# Side-chain changes in a minibinder against a Microbulbifer DUF3806 protein

A binder at this site must satisfy two kinds of chemistry at once: the backbone hydrogen-bonding groups along the edge of a β-sheet, and a neighboring surface of methionines and other nonpolar side chains, bordered by charges. The target was a DUF3806 domain-containing protein from Microbulbifer, possibly a single domain of it, and the binder had 65 residues. All structures, and all gains, losses or ties in binding, were computed rather than measured.

Target sequence: MKTMFLLLFLYSGLSYGSTPEAVASKYLENFSSHRYSAAAKMIYCGEGLSEAELSDKYAGLSKELKFLDDEFGAVTQYNVSNDHMYVAATLGCGSHDFLETNLGSAKVVVFGVTYNNKSPGYIVVKLISVNDKFLPITVDHGIPMDGLFSTARIMSVYKKLTEL

Starting binder: MRRRRNVSLIVYFRLEGGKLHRYSELTADGKSIKAYATIDAKDPEKIKLFENFIEKLKKFMEELK

In silico complex, binder last:
């Protein structure tokens, strides 16, 4: 009985009419469950890419998400947060062109997270509305801004990320 | 290798209702380091913390060029 309801919620979470919070939660469910390809494929890359180009972008994003999961450690808890001060690595398809055509209704969902070493973090999803659906365009994975340690840490993460 | 890298740094602030909205993003090779905070305008420790991060980010940008 409960398993059937869980499956229905999963399919509905992939469907029409979902709120920005629901879509962002689905991204984090995929990521925290180590489904990197599924999480990467949620990121909207615009309409101008060929099938091959899009596949290449998602393969790269999937690899980058796995790297971030290994680097920060698995997410063990997450909640929507209203207060935040963070530094992060930001991933996306890198195109500003589709952002300019759709900027009028961008939404940002901030999650406070706990990594598996019990340290706090932030994962942040920026979404735009395309054809009445909220689609992620960038995802931030990061830590609280706490001074020299957080600065050195995020710069190290960034350097490693660019070397993939 | 000496090829030029496209590197950009955005530094933004806005004061509204006694809060500083601070944002900075360094982008190179299609990837970014981002910082964001909403800081009480009367909180000098958090203001300084964000400014120190921006100074480190500027130095990092020079290393990437």
């Amino acid at each position: 009985m409960k398993t059937m309801f869980l499956l229905l919620f999963l399919y509905s979470g992939l469907s029409y009419g979902s709120t920005p919070e629901a879509v962002a939660s689905k991204y984090l469910e995929n990521f925290s469950s180590h489904r990197y390809s599924a999480a990467a494929k949620m990121i909207y890359c615009g309409e101008g890419l060929s099938e091959a180009e899009l596949s290449d972008k998602y393969a790269g994003l999937s690899k980058e998400l796995k790297f971030l999961d290994d680097e920060f450690g698995a997410v063990t808890q997450y909640n929507v947060s209203n207060d935040h001060m963070y530094v992060a690595a930001t991933l996306g398809c890198g195109s500003h062109d589709f952002l300019e055509t759709n900027l009028g209704s961008a939404k940002v969902v901030v999650f406070g997270v706990t990594y598996n070493n019990k340290s706090p973090g932030y994962i942040v999803v920026k979404l735009i509305s395309v054809n009445d659906k909220f689609l992620p365009i960038t995802v931030d994975h990061g830590i609280p801004m706490d001074g020299l340690f957080s600065t050195a840490r995020i710069m190290s993460v960034y350097k490693k990320l660019t070397e993939l | 290798m000496r090829r030029r890298r496209n590197v950009s740094l955005i530094v933004y602030f806005r004061l509204e209702g006694g809060k500083l909205h601070r944002y900075s993003e360094l982008t190179a090779d299609g990837k970014s380091i981002k910082a964001y905070a909403t800081i009480d305008a009367k909180d000098p420790e958090k203001i300084k913390l964000f400014e120190n991060f921006i100074e480190k980010l500027k130095k990092f940008m020079e290393e990437l060029k």

In the starting model, binder strand 3 paired with the target through backbone hydrogen bonds from S32, K34 and Y36 to target T90, A88 and Y86, respectively. The binder's helix lay across target M85, V87, M145 and the helix running through T151, M155 and Y158. Each trial was made from, and compared with, the best design so far. Residues below are the binder's unless assigned to the target.

## Trial 1: K46L+F53A+K56R

K46L+F53A+K56R was predicted to destabilize the complex severely, and no reliable pose was obtained. All three positions lay on the helix: K46 had rested on target M85, F53 on target V87, M145 and T151, and K56 on target T151. Removing the F53 ring could have left a nonpolar cavity, although no mutation could be singled out.

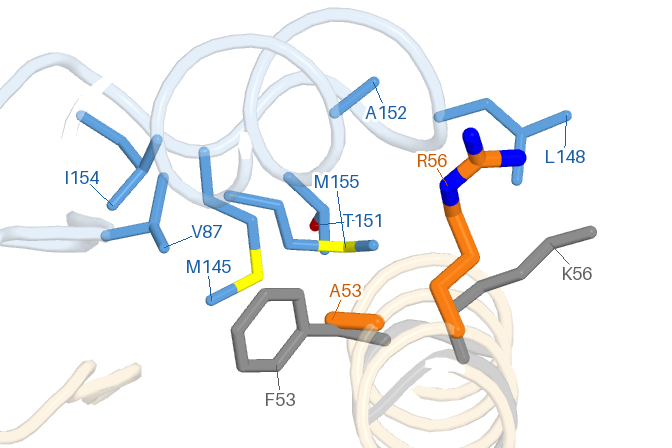
K56R and F53A near target V87, M145 and T151, with old side chains gray, new ones orange and target residues blue. Only one of the repeated predictions is pictured each time, with dashes for its possible hydrogen bonds; the text follows the consensus of the predictions, so the two can differ.

## Trial 2: L49A

The predicted effect of L49A was strongly negative. This helix leucine had lain against target M85 and the loop formed by target M145, D146 and G147, whereas the variant could not be placed with confidence. A methyl group was probably too short to cover that surface.

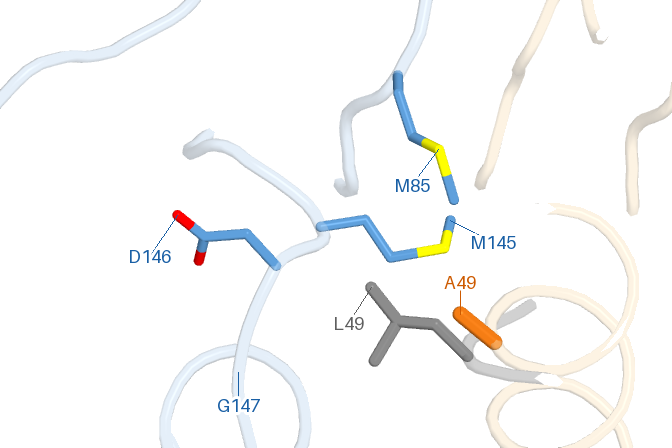
L49A beside target M85, M145, D146 and G147.

## Trial 3: I33L+A35G+T38I

With I33L+A35G+T38I in strand 3, the modelled interface improved, and all three mutations were carried forward. L33 kept the contacts of isoleucine with target M155 and Y158 and also reached target I154. G35, like alanine, only grazed target Y86, V87 and M145. Where threonine had scarcely met target H84, I38 packed against it and formed a backbone hydrogen bond.

Elsewhere, K31 gained a hydrogen bond to target Y158, and F50 lost contact with target M85. Fuller nonpolar packing was a plausible cause of the gain, but this trial could not apportion the credit.

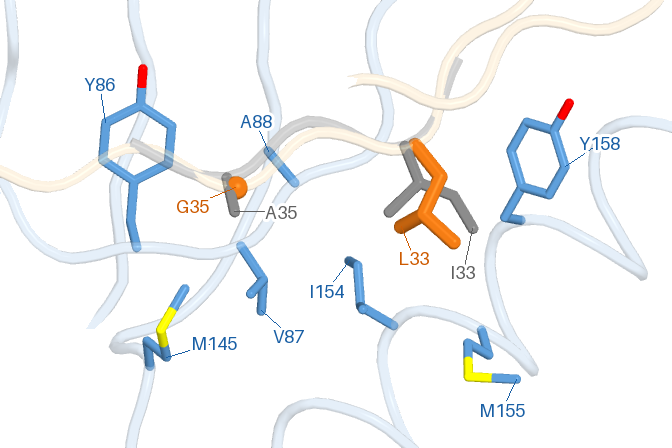
I33L and A35G with target Y86, V87, M145, I154, M155 and Y158.

## Trial 4: L26N

L26N was predicted to destabilize the complex greatly, leaving no dependable binding geometry. L26, in strand 2, had only brushed target Y158, so direct contacts did not explain the loss. A polar amide may have disturbed the binder's own packing.

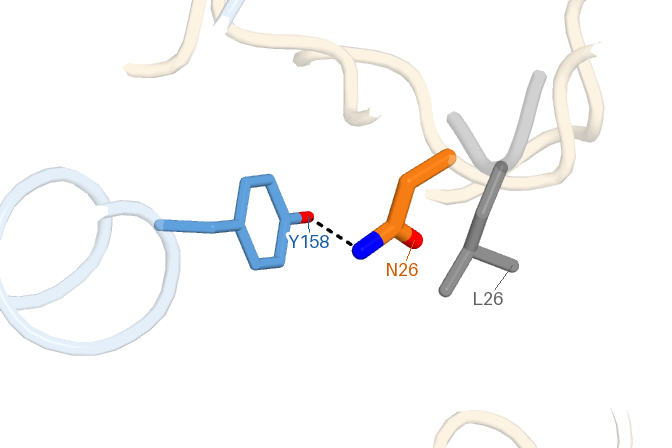
L26N near target Y158.

## Trial 5: L49A

When L49A was tried in the updated background, the modelled interface again deteriorated sharply. Leucine had covered target M85, D146 and G147, but alanine made only marginal contact with target M85 and M145. I39 now packed on target M85, evidently without compensating. Both alanine trials suggested that position 49 needed leucine's reach.

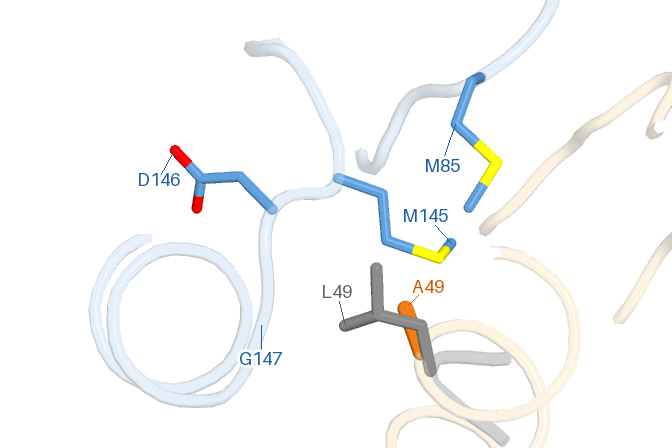
L49A with target M85 and the target loop from M145 to G147.

## Trial 6: F60L

The predicted effect of F60L was positive, and the variant became the best design so far. Phenylalanine, late in the helix, had contacted target M155, Y158 and K159. Leucine retained M155 and Y158, while binder E63 gained a salt bridge to target K159. The smaller aliphatic side chain may have fitted better between the helices and allowed the charges to pair.

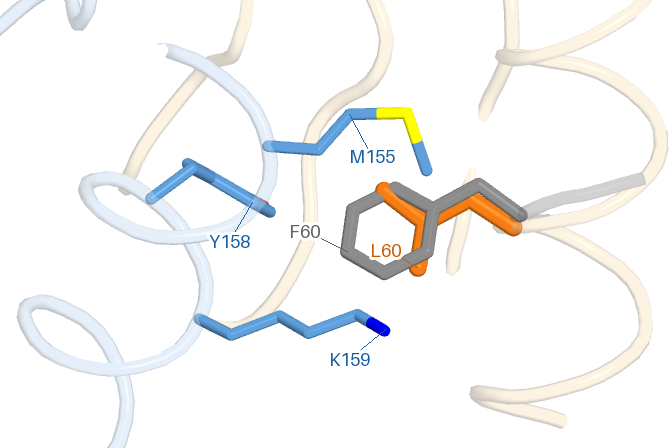
F60L facing target M155, Y158 and K159.

## Trial 7: G35F+F50I+F53H

G35F+F50I+F53H had a large negative predicted effect and yielded no trustworthy pose. G35 had sat near target Y86, V87 and M145, F50 against target M145, and F53 against target V87, M145 and T151. A ring at 35 may have crowded this patch, and histidine brought polar atoms into it, but the contributions were not separated.

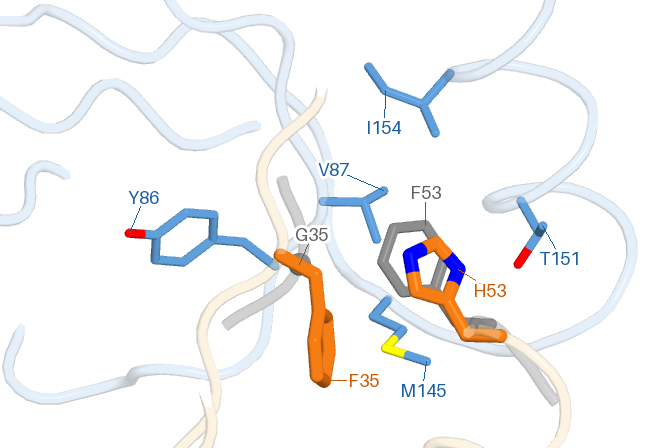
F53H and G35F near target Y86, V87, M145 and T151.

## Trial 8: K34E

K34E was predicted to destabilize the complex. The strand 3 lysine had packed on target T90 and formed a salt bridge with target D140. Glutamate preserved the backbone pairing with target A88, hydrogen-bonded to target Y86 and T90, and found a new salt bridge with target K126. However, it also placed a negative charge close to target D140, and this switch from attraction to repulsion probably outweighed the new bonds.

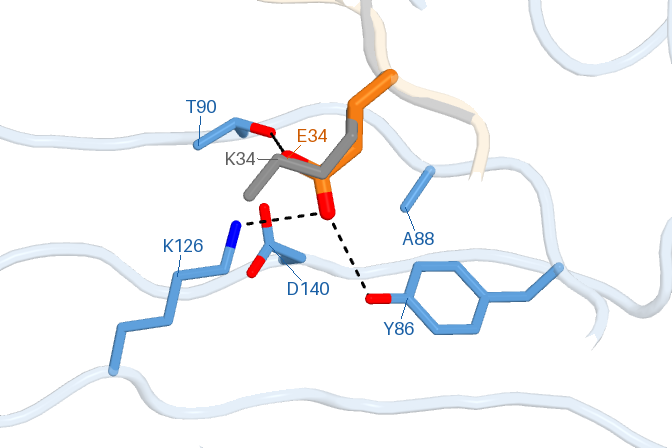
K34E among target Y86, A88, T90, K126 and D140.

## Trial 9: I10A+I39V+K56E

With I10A+I39V+K56E, the modelled interface deteriorated greatly. The contacts offered little explanation: E56 lay against target T151 as lysine had, and V39 packed on target M85, which isoleucine had hardly touched. Position 10, in strand 1, had no persistent target contact in either form. Weaker internal packing from I10A and the charge reversal at 56 were both possible causes.

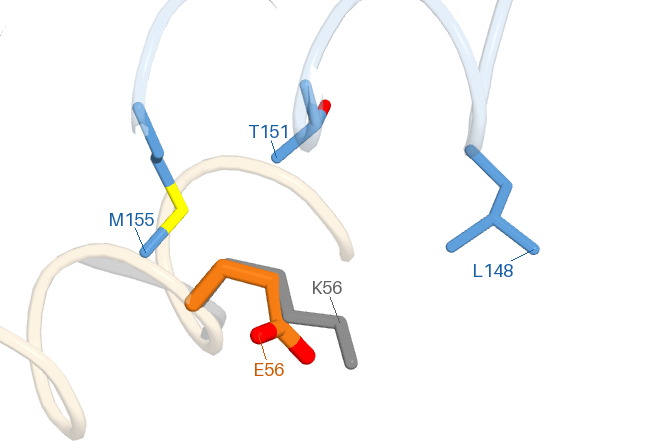
K56E beside target L148, T151 and M155.

## Trial 10: F50I

For F50I alone, the predicted effect was negative. Isoleucine still met target M145, as phenylalanine had, but F53 lost its contact with that methionine. The ring at 50 may therefore have helped to position the neighboring ring on the next helical turn.

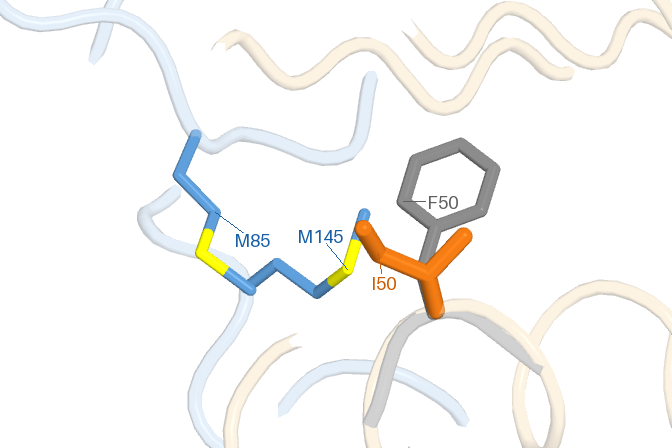
F50I with target M85 and M145.

## Trial 11: L60M

L60M left predicted stability essentially unchanged, and leucine was retained. Methionine contacted target M155 and Y158 and also reached target K159. Since phenylalanine had touched K159 too, the earlier gain more likely reflected side-chain shape than the removal of that contact.

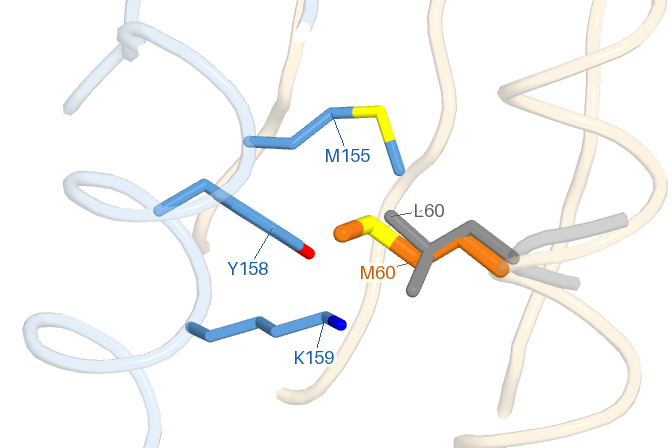
L60M against target M155, Y158 and K159.

## Trial 12: L33Q+I38M+E63K

L33Q+I38M+E63K was predicted to be highly destabilizing, and the binder's placement became uncertain. L33 had nestled against target I154, M155 and Y158, I38 had rested on target H84, and E63 had paired with target K159. An amide in a nonpolar patch and a lysine facing another lysine were both plausible liabilities, though neither was tested alone.

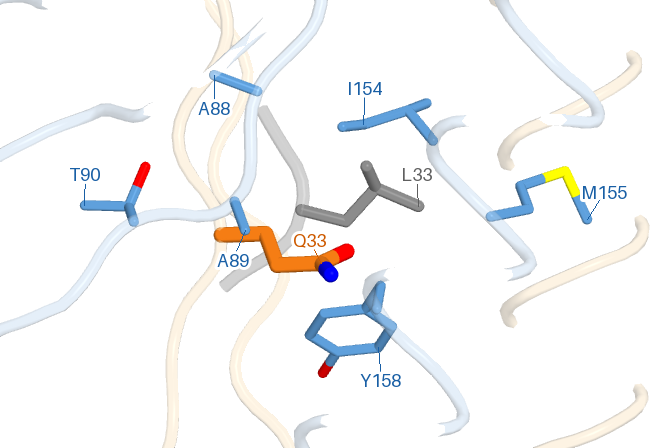
L33Q, laid onto the earlier design's pose, near target I154, M155 and Y158.

## Trial 13: I38V

The predicted effect of I38V was neutral, so isoleucine stayed. Valine made only glancing contact with target H84, against which isoleucine had packed. Close packing there seemed dispensable when the residue remained nonpolar and β-branched.

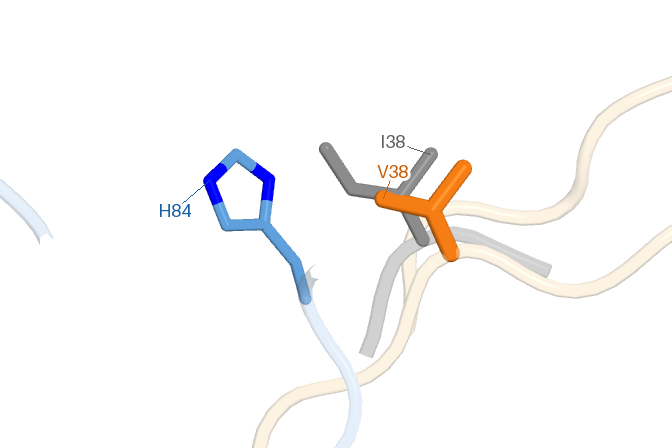
I38V next to target H84.

## Trial 14: A28R+S32Y+I39L

A28R+S32Y+I39L caused a marked deterioration of the modelled interface. R28 kept alanine's backbone hydrogen bond to target Y158. Y32 kept serine's pairing with target T90, packed on target T90 and D97, and hydrogen-bonded to the backbone of target G94. L39 settled onto target M85, and I10 gained contact with target F98. These added contacts did not account for the loss.

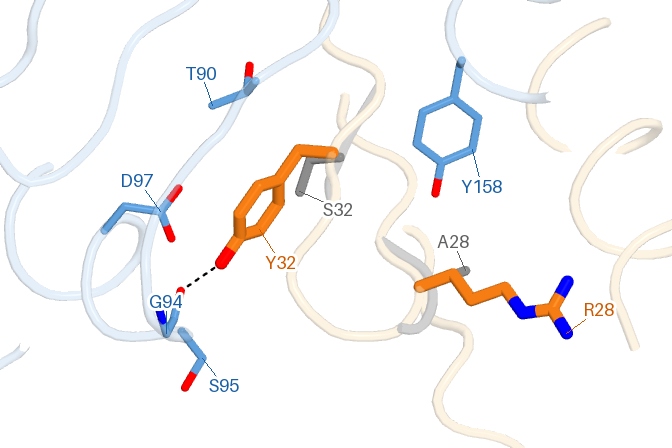
S32Y and A28R with target T90, G94, D97 and Y158.

## Trial 15: E25M+F50Q+E63D

For E25M+F50Q+E63D, the predicted effect was strongly negative, with no well-defined pose. E25, in strand 2, had been at the fringe of target T90 and H96. F50Q replaced a ring on target M145 with a polar group, and E63D shortened the acid that had reached target K159. The F50I result made position 50 a suspect without establishing it as the cause.

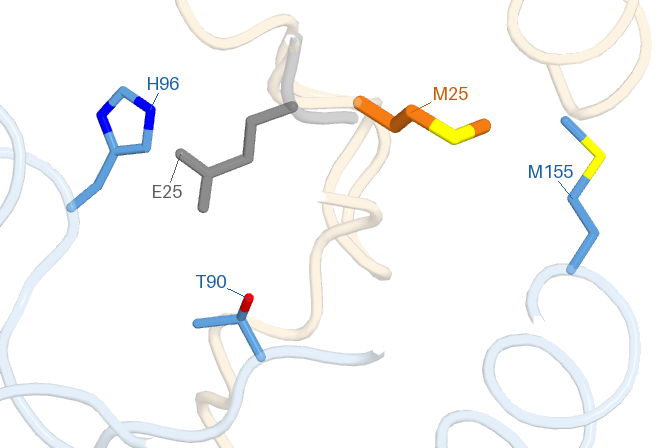
E25M near target T90, H96 and M155.

## Trial 16: I38T

I38T, which restored the starting residue, was predicted to destabilize the complex substantially. Threonine exchanged isoleucine's packing on target H84 for backbone and side-chain hydrogen bonds to it. Valine, nearly identical in shape, had been tolerated, so the cost probably came from the hydroxyl group, which is expensive to strip of water. This also suggested that T38I had contributed to the gain in trial 3.

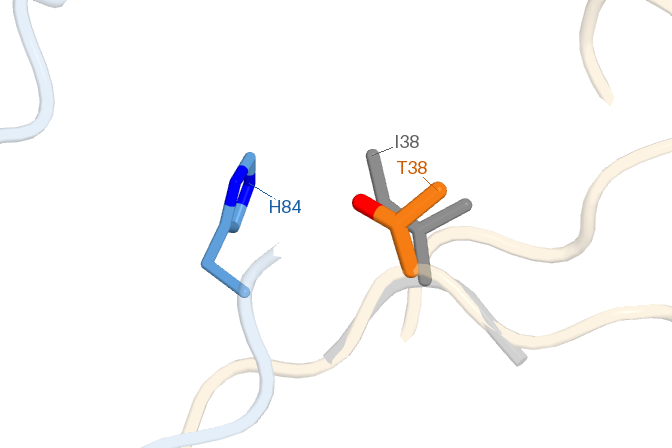
I38T beside target H84.

## Trial 17: K56Q

With K56Q, the modelled interface was about as good as before, and lysine was kept. Both side chains lay against target T151. That contact probably relied on the methylene groups they share rather than on a positive charge.

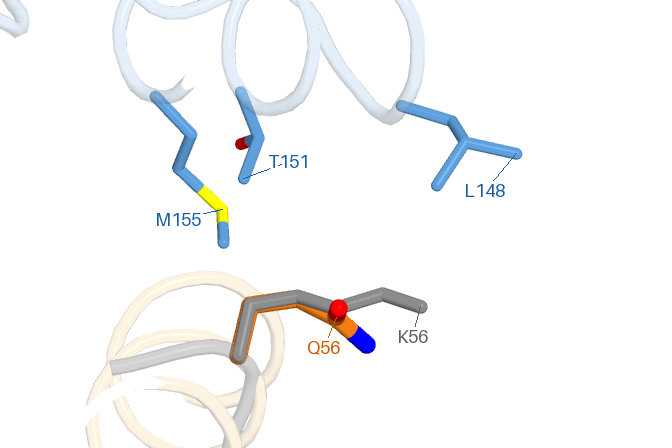
K56Q with target L148, T151 and M155.

## Trial 18: E25V+K34L+F53R

E25V+K34L+F53R was predicted to destabilize the complex severely, and no credible pose emerged. E25 had made little contact, but K34L removed the charge paired with target D140, and F53R put a charge where a ring had met target V87, M145 and T151. Either could have been costly, and their effects were not separable.

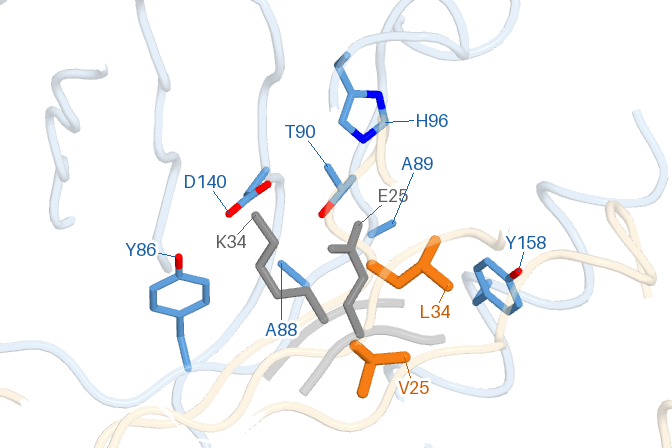
K34L and E25V, laid onto the earlier design's pose, near target Y86, T90, H96 and D140.

## The final design

The best design overall came from trial 6 and carried I33L+A35G+T38I+F60L. Its interface was modelled with confidence, and its predicted binding was far better than that of the starting binder.

Final binder: MRRRRNVSLIVYFRLEGGKLHRYSELTADGKSLKGYAIIDAKDPEKIKLFENFIEKLKKLMEELK

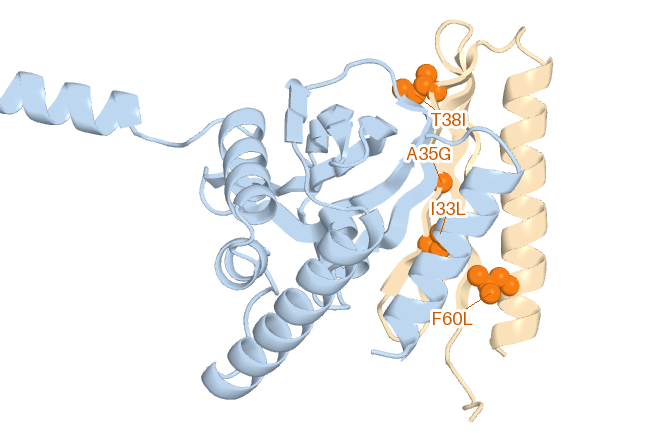
The final complex, with the target pale blue, the binder pale orange and side chains that differ from the start as orange spheres.

## What this target wants from a binder

The predictions favored a strand paired through binder positions 32, 34 and 36 with target T90, A88 and Y86, alongside a helix covering the target's methionines. Single mutations supported leucine over alanine at 49, phenylalanine over isoleucine at 50, and leucine or methionine over phenylalanine at 60. They also favored lysine over glutamate at 34, opposite target D140, and isoleucine or valine at 38, beside target H84. Position 56 accepted lysine or glutamine.

L33 on target I154, M155 and Y158, F53 on target V87 and M145, and E63 opposite target K159 also belonged to the favored interface, but were changed only in combinations, so their individual importance was less certain.

The predictions argued against a short side chain at 49, an acid facing target D140, and polar replacements such as threonine at 38 or asparagine at 26, even where target contact was slight. Additional hydrogen bonds or packing did not by themselves make for a better predicted complex.